Nanobody design against a UPF0235 protein from Methanomicrobiales

A tryptophan on a short helix was the landmark of this site on UPF0235 protein ENN85_05620, from Methanomicrobiales. All structures and outcomes described here were computed, and none was measured.

Target sequence: MFAQAIQEDETGAIISLDVSPGARKDRFPAGYNEWRKSISCQIRAPPVEGKANKAIQAAVASALGVPKADVAIISGATSSQKRVRIEMMTKDEVIARLSPAFAPGHAP

Starting nanobody: QVQLQESGGGLVQAGGSLRLSCAASGRTSGINLMGWFRQAPGKEREFVAAIWVENGDTNYADSVKGRFTISRDNAKNTVYLQMNSLKPEDTAVYYCAAEAPISGWDPVMYWGQGTQVTVSS

Backbone model:
Amino acid sequence: MFAQAIQEDETGAIISLDVSPGARKDRFPAGYNEWRKSISCQIRAPPVEGKANKAIQAAVASALGVPKADVAIISGATSSQKRVRIEMMTKDEVIARLSPAFAPGHAP
Amino acid sequence: QVQLQESGGGLVQAGGSLRLSCAASGRTSGINLMGWFRQAPGKEREFVAAIWVENGDTNYADSVKGRFTISRDNAKNTVYLQMNSLKPEDTAVYYCAAEAPISGWDPVMYWGQGTQVTVSS
């Protein structure tokens, strides 16, 4: 399930993302991609590296209720498959904060 | 481009085992993700298992966890699906899939022709 996209290391939680740029609106989480074992992230920003990555950091930070500075893209800077680290947060904390978006009947 | 050839399907009794193989040929250097989907009669194609080429990370559908194991041959562009404790509901055509190349933000998916797996009670 979506929890499989979340790992952790000694400094924080790590989330695997499947990014869709150029979407109608920003949305994170936007579903779970089983094939990629990644949480979907939709952003309005075009697939221009700096703009897309900035939008991703903002969307993830907003969903988790953390400062944008605590969200770092750690791999996949030029790819739709990305990994982000959330500083000072555990895997279980991330799961808890994202779980409402995966609940039955959730509205965006 | 990339061609995928499955083998190893067949008829097996419930509780039995089969091992599927999928060999990739052609321009394989860009493949980053390989795996299996299946389609039973009257149902949509569904995800079964995948393995990342670079680091060997795996992922499984809940319905097959603990029974199926995906693996890859380091020397070849070949993936395997070891299917144990087979059930009649595992009966389906099994398709090999590969994702490559990732061109900017849109990956390309390749599909095999499929191999039939039939599990009898």

Numbering is sequential along each chain, not by an antibody scheme. That tryptophan, target Trp35, lay between Glu34 and Arg36, near strand residues Lys37 and Gln81 and loops containing Pro47 and Ala77 to Ser80. All mutations were in the binder, and each trial was compared with the template, the best design so far.

Trial 1. Trp52 to Arg in CDR2 was paired with Gly104 to Pro in CDR3. Trp52 had rested against target Arg36 and Gln81, while Gly104 had grazed the target's Thr78 to Ser80. Predicted affinity increased, and the variant became the template. Arg52 hydrogen-bonded to Gln81, Pro104 lay against Ser79 and made a backbone hydrogen bond with Ser80, and binder Trp105 reached Thr78. Proline may have stiffened CDR3, but neither mutation could be credited alone.

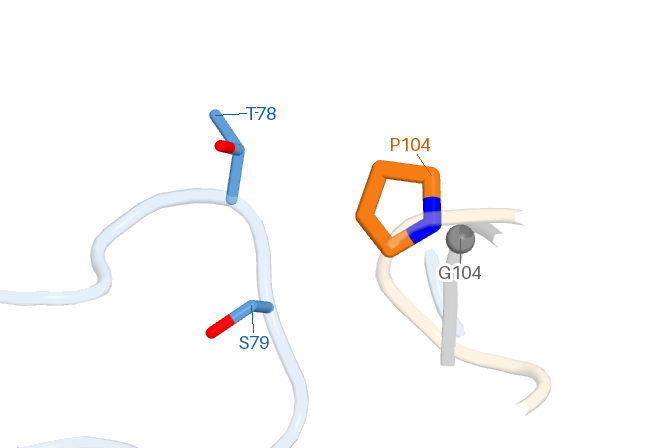
Gly104 to Pro beside target Thr78 and Ser79, with the old side chain gray, the new one orange and target residues blue. In every panel, a dashed line is a polar contact in that particular model; some don't hold up in repeat predictions, and the text doesn't count them.

Trial 2. Glu99 to Val and Pro104 to Tyr both altered CDR3. Glu99 had packed against and hydrogen-bonded to target Trp35 and formed a salt bridge with Arg36; Pro104 had touched Ser79 and Ser80. The predicted effect was strongly negative, and no reliable binding mode emerged. Valine cannot replace a carboxylate's polar bonds, though tyrosine's bulk may also have mattered.

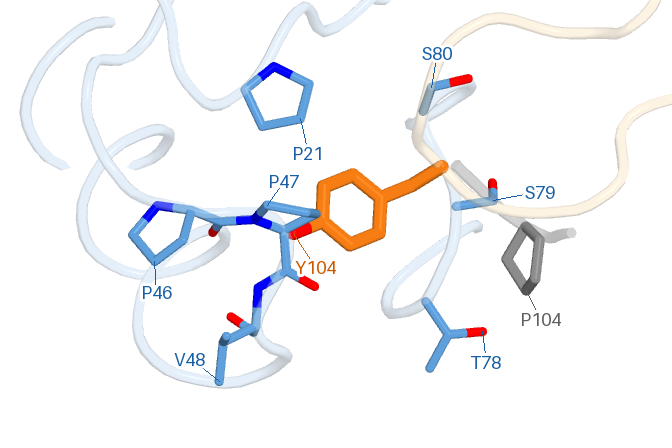
Pro104 to Tyr, laid onto the template's pose, near target Pro47 and Thr78 to Ser80.

Trial 3. Thr58 to Gln changed a CDR2 residue whose backbone had hydrogen-bonded to target Lys37. The mutation was predicted to be neutral and was not kept. Gln58 only brushed Lys37, suggesting that the bond contributed little.

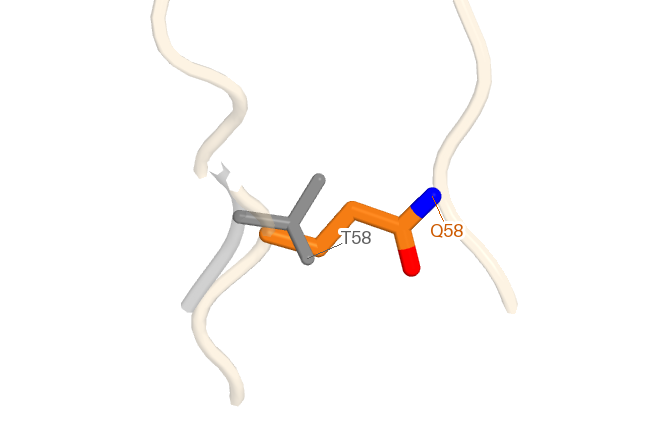
Thr58 to Gln, with no target residue close enough to be drawn.

Trial 4. Arg52 to His came with Ala97 to Leu in CDR3. Arg52 had bonded to target Gln81, and Ala97 had lain against target Trp35. The variant was inferior by the score. His52 made no stable contact, while Leu97 still met Trp35. Histidine's shorter reach or crowding by leucine could have been responsible.

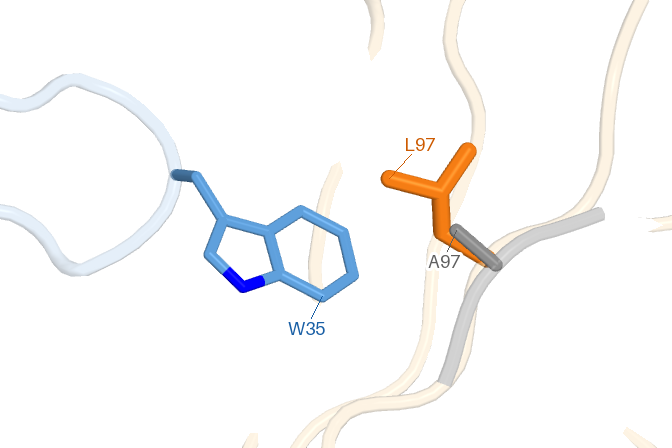
Ala97 to Leu beside target Trp35.

Trial 5. Gly35 to Trp in CDR1 accompanied Trp105 to Leu in CDR3. Binder Gly35 had skimmed target Trp35, whereas Trp105 had spanned target Val19, Pro21, Pro47, Ala52, Thr78 to Ser80 and Lys82, also bonding to the Thr78 backbone. Predicted affinity decreased sharply, and the complex could not be modelled reliably. Leucine probably underfilled this broad patch, and the added tryptophan may have obstructed the target's own.

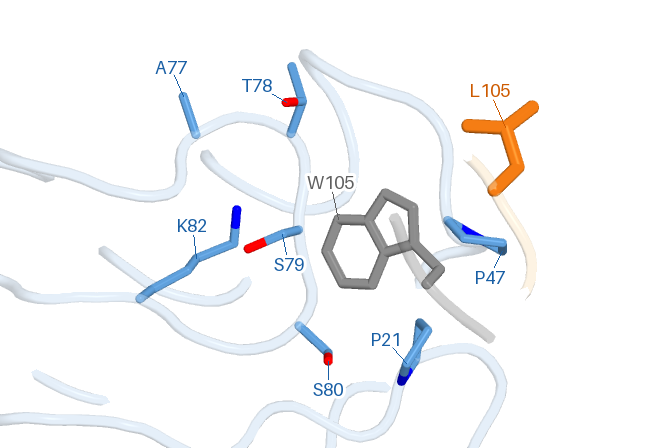
Trp105 to Leu, laid onto the template's pose, among target Pro21, Pro47, Ala77 to Ser80 and Lys82.

Trial 6. Thr58 to Asn was combined with Pro107 to Thr in CDR3. Thr58 had made its backbone bond to target Lys37, and Pro107 had lightly touched Arg36 and Ser80. The pair was predicted to be beneficial and entered the template. Asn58 kept the backbone bond and Thr107 hydrogen-bonded to Arg36, although Trp105 lost its packing against Thr78. The new polar bond may have helped, but it was not tested alone.

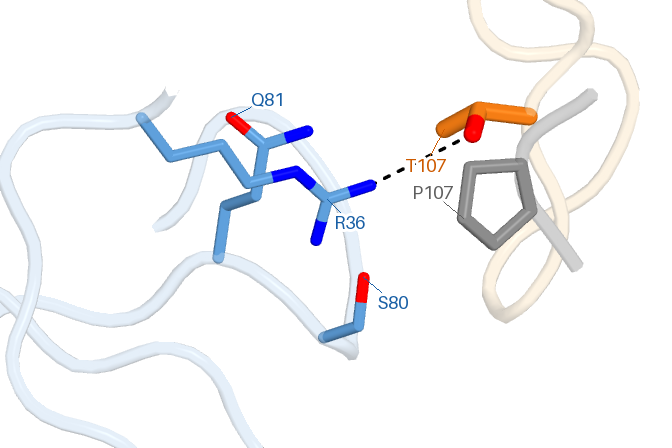
Pro107 to Thr near target Arg36, Ser80 and Gln81.

Trial 7. Leu33 to Val shortened a CDR1 side chain that had contacted target Trp35 and Arg36. This was expected to reduce affinity. Val33 reached only Trp35. Binder Arg52 traded its bonds to Gln81 and the Arg36 backbone for one to the Trp35 backbone, and Asn58 lost its bond to Lys37. Leucine's extra length apparently helped seat the neighboring CDR2.

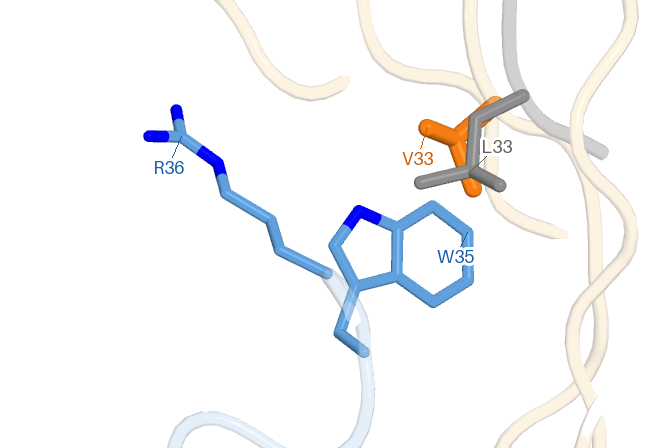
Leu33 to Val beside target Trp35 and Arg36.

Trial 8. Gly35 to Ser was made with Asn59 to Tyr in CDR2. Gly35 had sat at the edge of target Trp35; Asn59 had hydrogen-bonded to the target's Glu34 backbone and leaned on Lys37. The variant was far inferior by the score, with no dependable placement on the target. Loss of the asparagine amide, or lack of room for even a serine, might explain this.

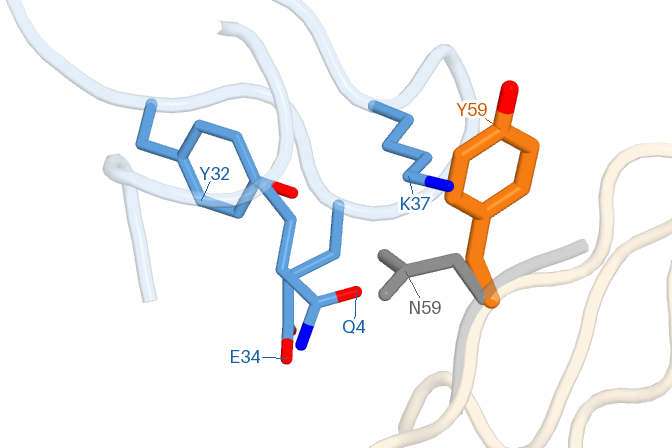
Asn59 to Tyr, laid onto the template's pose, near target Gln4, Tyr32, Glu34 and Lys37.

Trial 9. Pro104 to Ser replaced a residue that by then only grazed the target's Thr78 to Ser80. Predicted affinity was essentially unchanged, and proline stayed. Ser104 made the same faint contacts, so the proline ring seemed dispensable here.

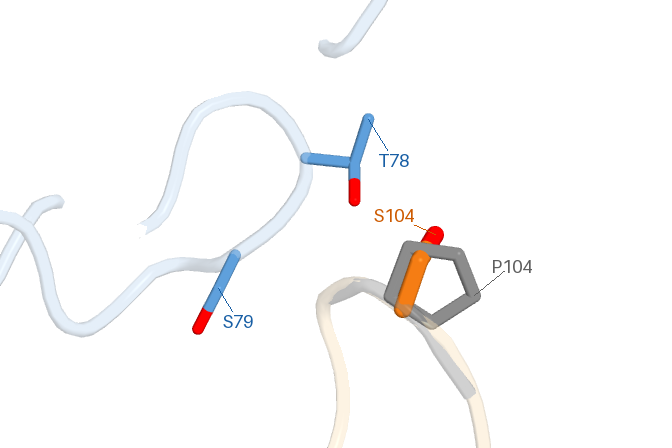
Pro104 to Ser beside target Thr78 and Ser79.

Trial 10. Arg52 to Trp restored the starting residue, replacing an arginine bonded to target Gln81 and the Arg36 backbone. The predicted effect was neutral, and arginine was retained. Trp52 packed against both residues, suggesting that a large side chain could serve through either packing or hydrogen bonding.

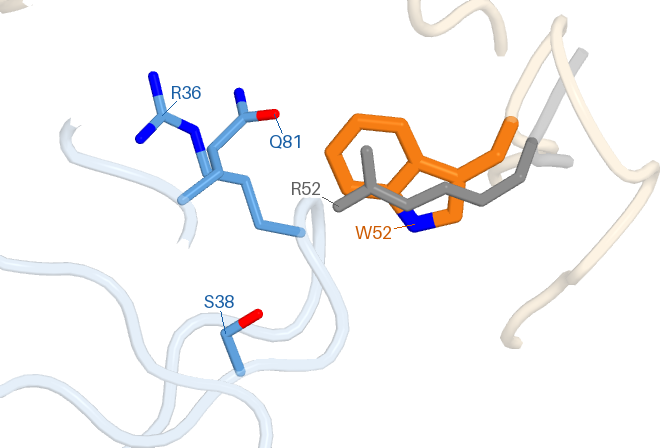
Arg52 to Trp near target Arg36, Ser38 and Gln81.

Trial 11. Asn58 to Ala was joined by Glu99 to Ala. Asn58 had bonded to target Lys37 through its backbone, while Glu99 had engaged Trp35, Arg36 and Gln81. The pair was predicted to be highly deleterious, and the binder's position became uncertain. Since alanine retains a backbone and position 58 had tolerated other residues, the missing carboxylate was the likelier cause.

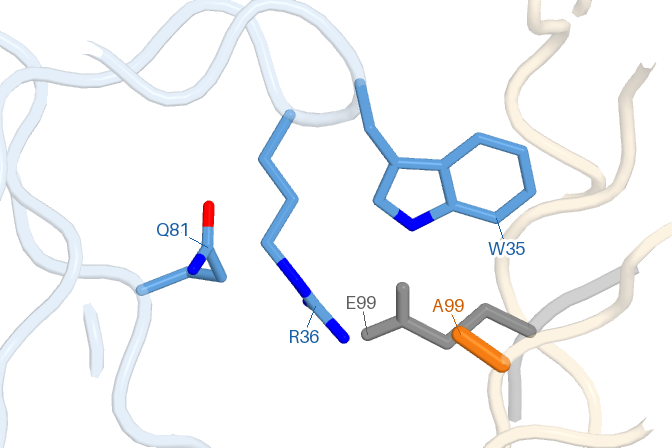
Glu99 to Ala beside target Trp35, Arg36 and Gln81.

Trial 12. Met34 to Trp in CDR1 was paired with Ala97 to Phe. Met34 had made marginal contact with target Trp35, and Ala97 had packed against it. Predicted affinity decreased steeply. Binder Trp34 found no lasting contact, and although Phe97 met Trp35, binder Ala50 and Glu99 no longer packed against it. The added bulk probably displaced the target's ring from its pocket.

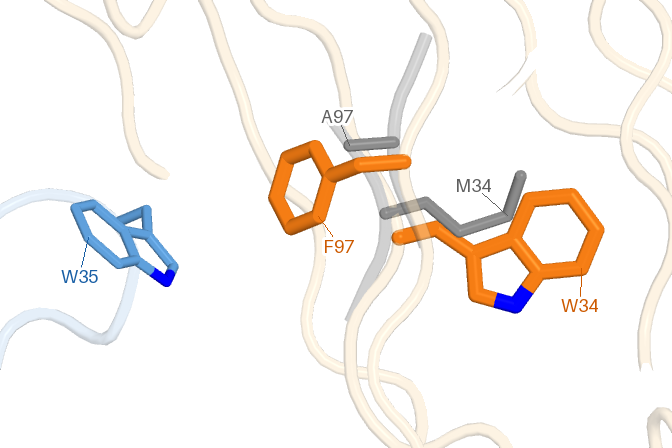
Ala97 to Phe and Met34 to Trp near target Trp35.

Trial 13. Asn59 to Glu accompanied Trp105 to Ile. Asn59 had contacted target Glu34 and Lys37; Trp105 had covered Val19, Pro21, Pro47, Ala52, Ser79 and Ser80. The variant was greatly inferior by the score and gave no trustworthy complex. Glutamate cannot donate a side-chain hydrogen bond to a backbone carbonyl, and isoleucine offers less surface than tryptophan, so either could have contributed.

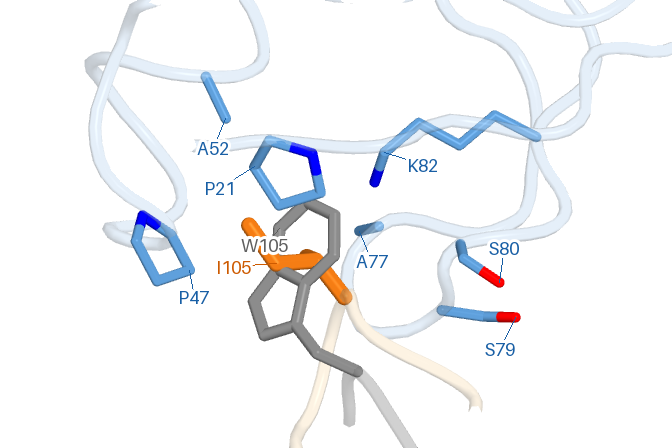
Trp105 to Ile, laid onto the template's pose, among target Pro21, Pro47, Ala52, Ser79 and Ser80.

Trial 14. Ala50 to Leu enlarged a CDR2 residue lying against target Trp35. The predicted effect was severely negative, with no convincing bound arrangement. As the only mutation, leucine accounted for the loss, most likely by taking space that the target's ring needed.

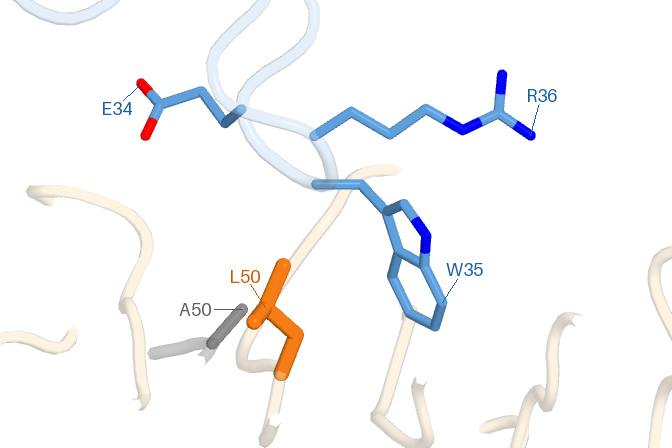
Ala50 to Leu, modelled beside target Glu34, Trp35 and Arg36.

Trial 15. Asn32 to Phe changed a CDR1 residue that had scarcely reached target Gln81. It was expected to enhance affinity and joined the template. Phe32 packed against Ala77, Thr78 and Gln81, and Pro104 gained a backbone bond to Ser79. The aromatic ring seemed to cover previously unused surface.

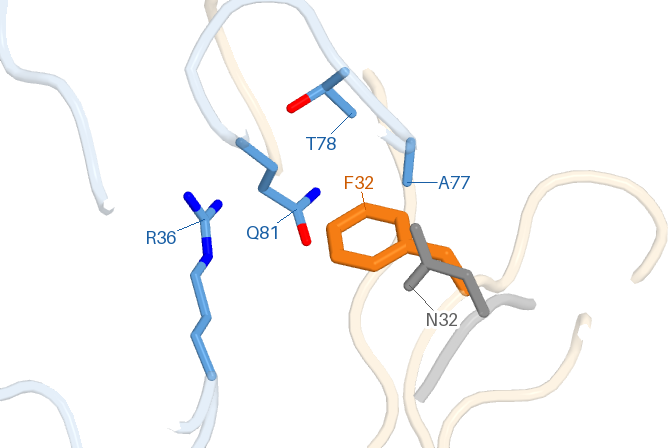
Asn32 to Phe near target Arg36, Ala77, Thr78 and Gln81.

Trial 16. Phe32 to Lys came with Ala97 to Val. Phe32 had covered target Ala77, Thr78 and Gln81, and Ala97 had adjoined Trp35. Predicted affinity decreased. Lys32 held no consistent contact, Val97 still touched Trp35, and hydrogen bonds from Pro104 to Ser79 and from Trp105 to the target's Pro47 backbone disappeared. Flexible, charged lysine was probably a poor substitute for the ring, though valine may have shared responsibility.

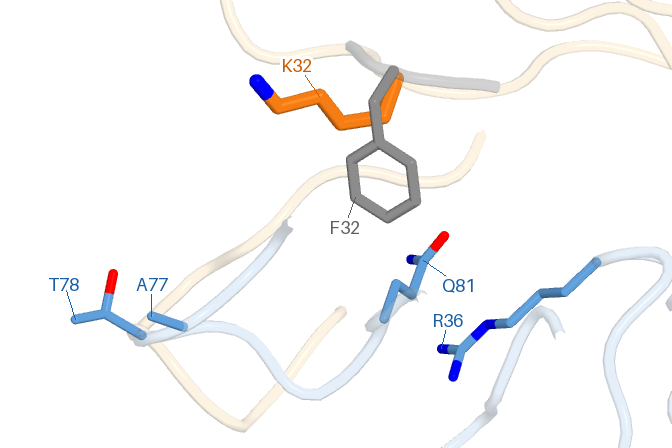
Phe32 to Lys near target Arg36, Ala77, Thr78 and Gln81.

Trial 17. Met34 to Tyr was combined with Asn59 to Leu. Met34 had skirted target Trp35, while Asn59 had bonded to the Glu34 backbone and touched Lys37. The pair was predicted to be strongly deleterious. Tyr34 remained peripheral, and Leu59 packed against Gln4, Glu34 and Lys37 without the hydrogen bond. Packing may not have compensated for that bond, or tyrosine may have disturbed the nanobody's core.

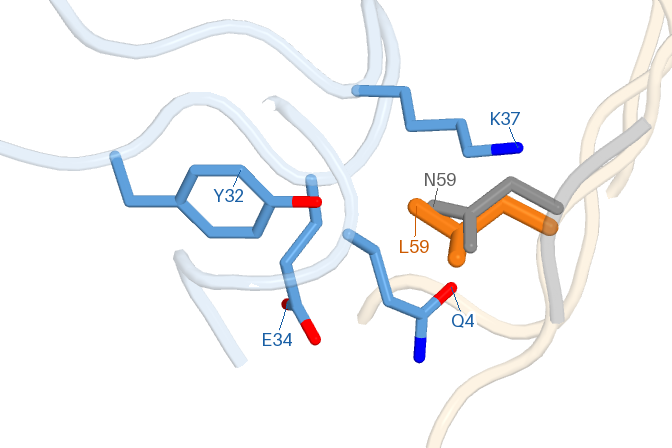
Asn59 to Leu near target Gln4, Tyr32, Glu34 and Lys37.

The best design came from trial 15 and carried Asn32 to Phe, Trp52 to Arg, Thr58 to Asn, Gly104 to Pro and Pro107 to Thr. It was far superior to the start by the score, with moderate confidence in its modelled interface. That model included a salt bridge from binder Asp57 to target Lys37, but no clear contact for Thr107.

Final nanobody: QVQLQESGGGLVQAGGSLRLSCAASGRTSGIFLMGWFRQAPGKEREFVAAIRVENGDNNYADSVKGRFTISRDNAKNTVYLQMNSLKPEDTAVYYCAAEAPISPWDTVMYWGQGTQVTVSS

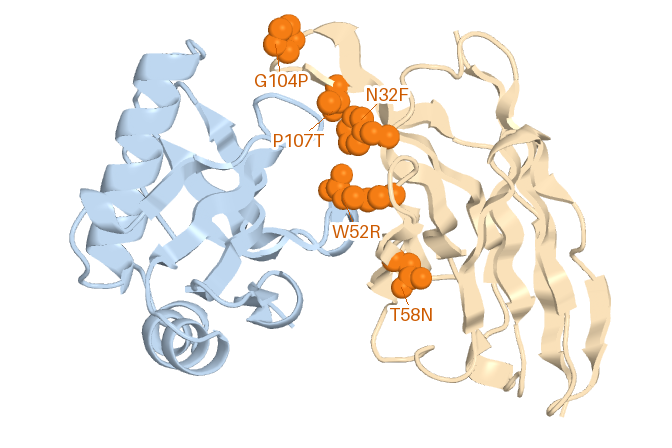
The final complex, with the target pale blue, the binder pale orange and side chains differing from the start as orange spheres.

Overall, the predictions favored an open pocket for target Trp35, lined by binder Leu33, Phe37, Phe47, Ala50, Ala97, Glu99 and Met109. They disfavored shortening Leu33 or enlarging Ala50, and added bulk at binder positions 34, 35 and 97 always fared worse, though only ever in paired mutations. With the same caveat, they favored acidic Glu99 against target Trp35 and Arg36, the Asn59 amide at the Glu34 backbone, and broad, aromatic Trp105 over the patch around target Pro21 and Pro47. Phenylalanine at binder position 32, covering Ala77, Thr78 and Gln81, gave the only predicted gain traceable to a single mutation. There was more latitude at binder position 52, which accepted arginine or tryptophan, at 58, which accepted several polar residues, and at 104, where proline and serine served about equally.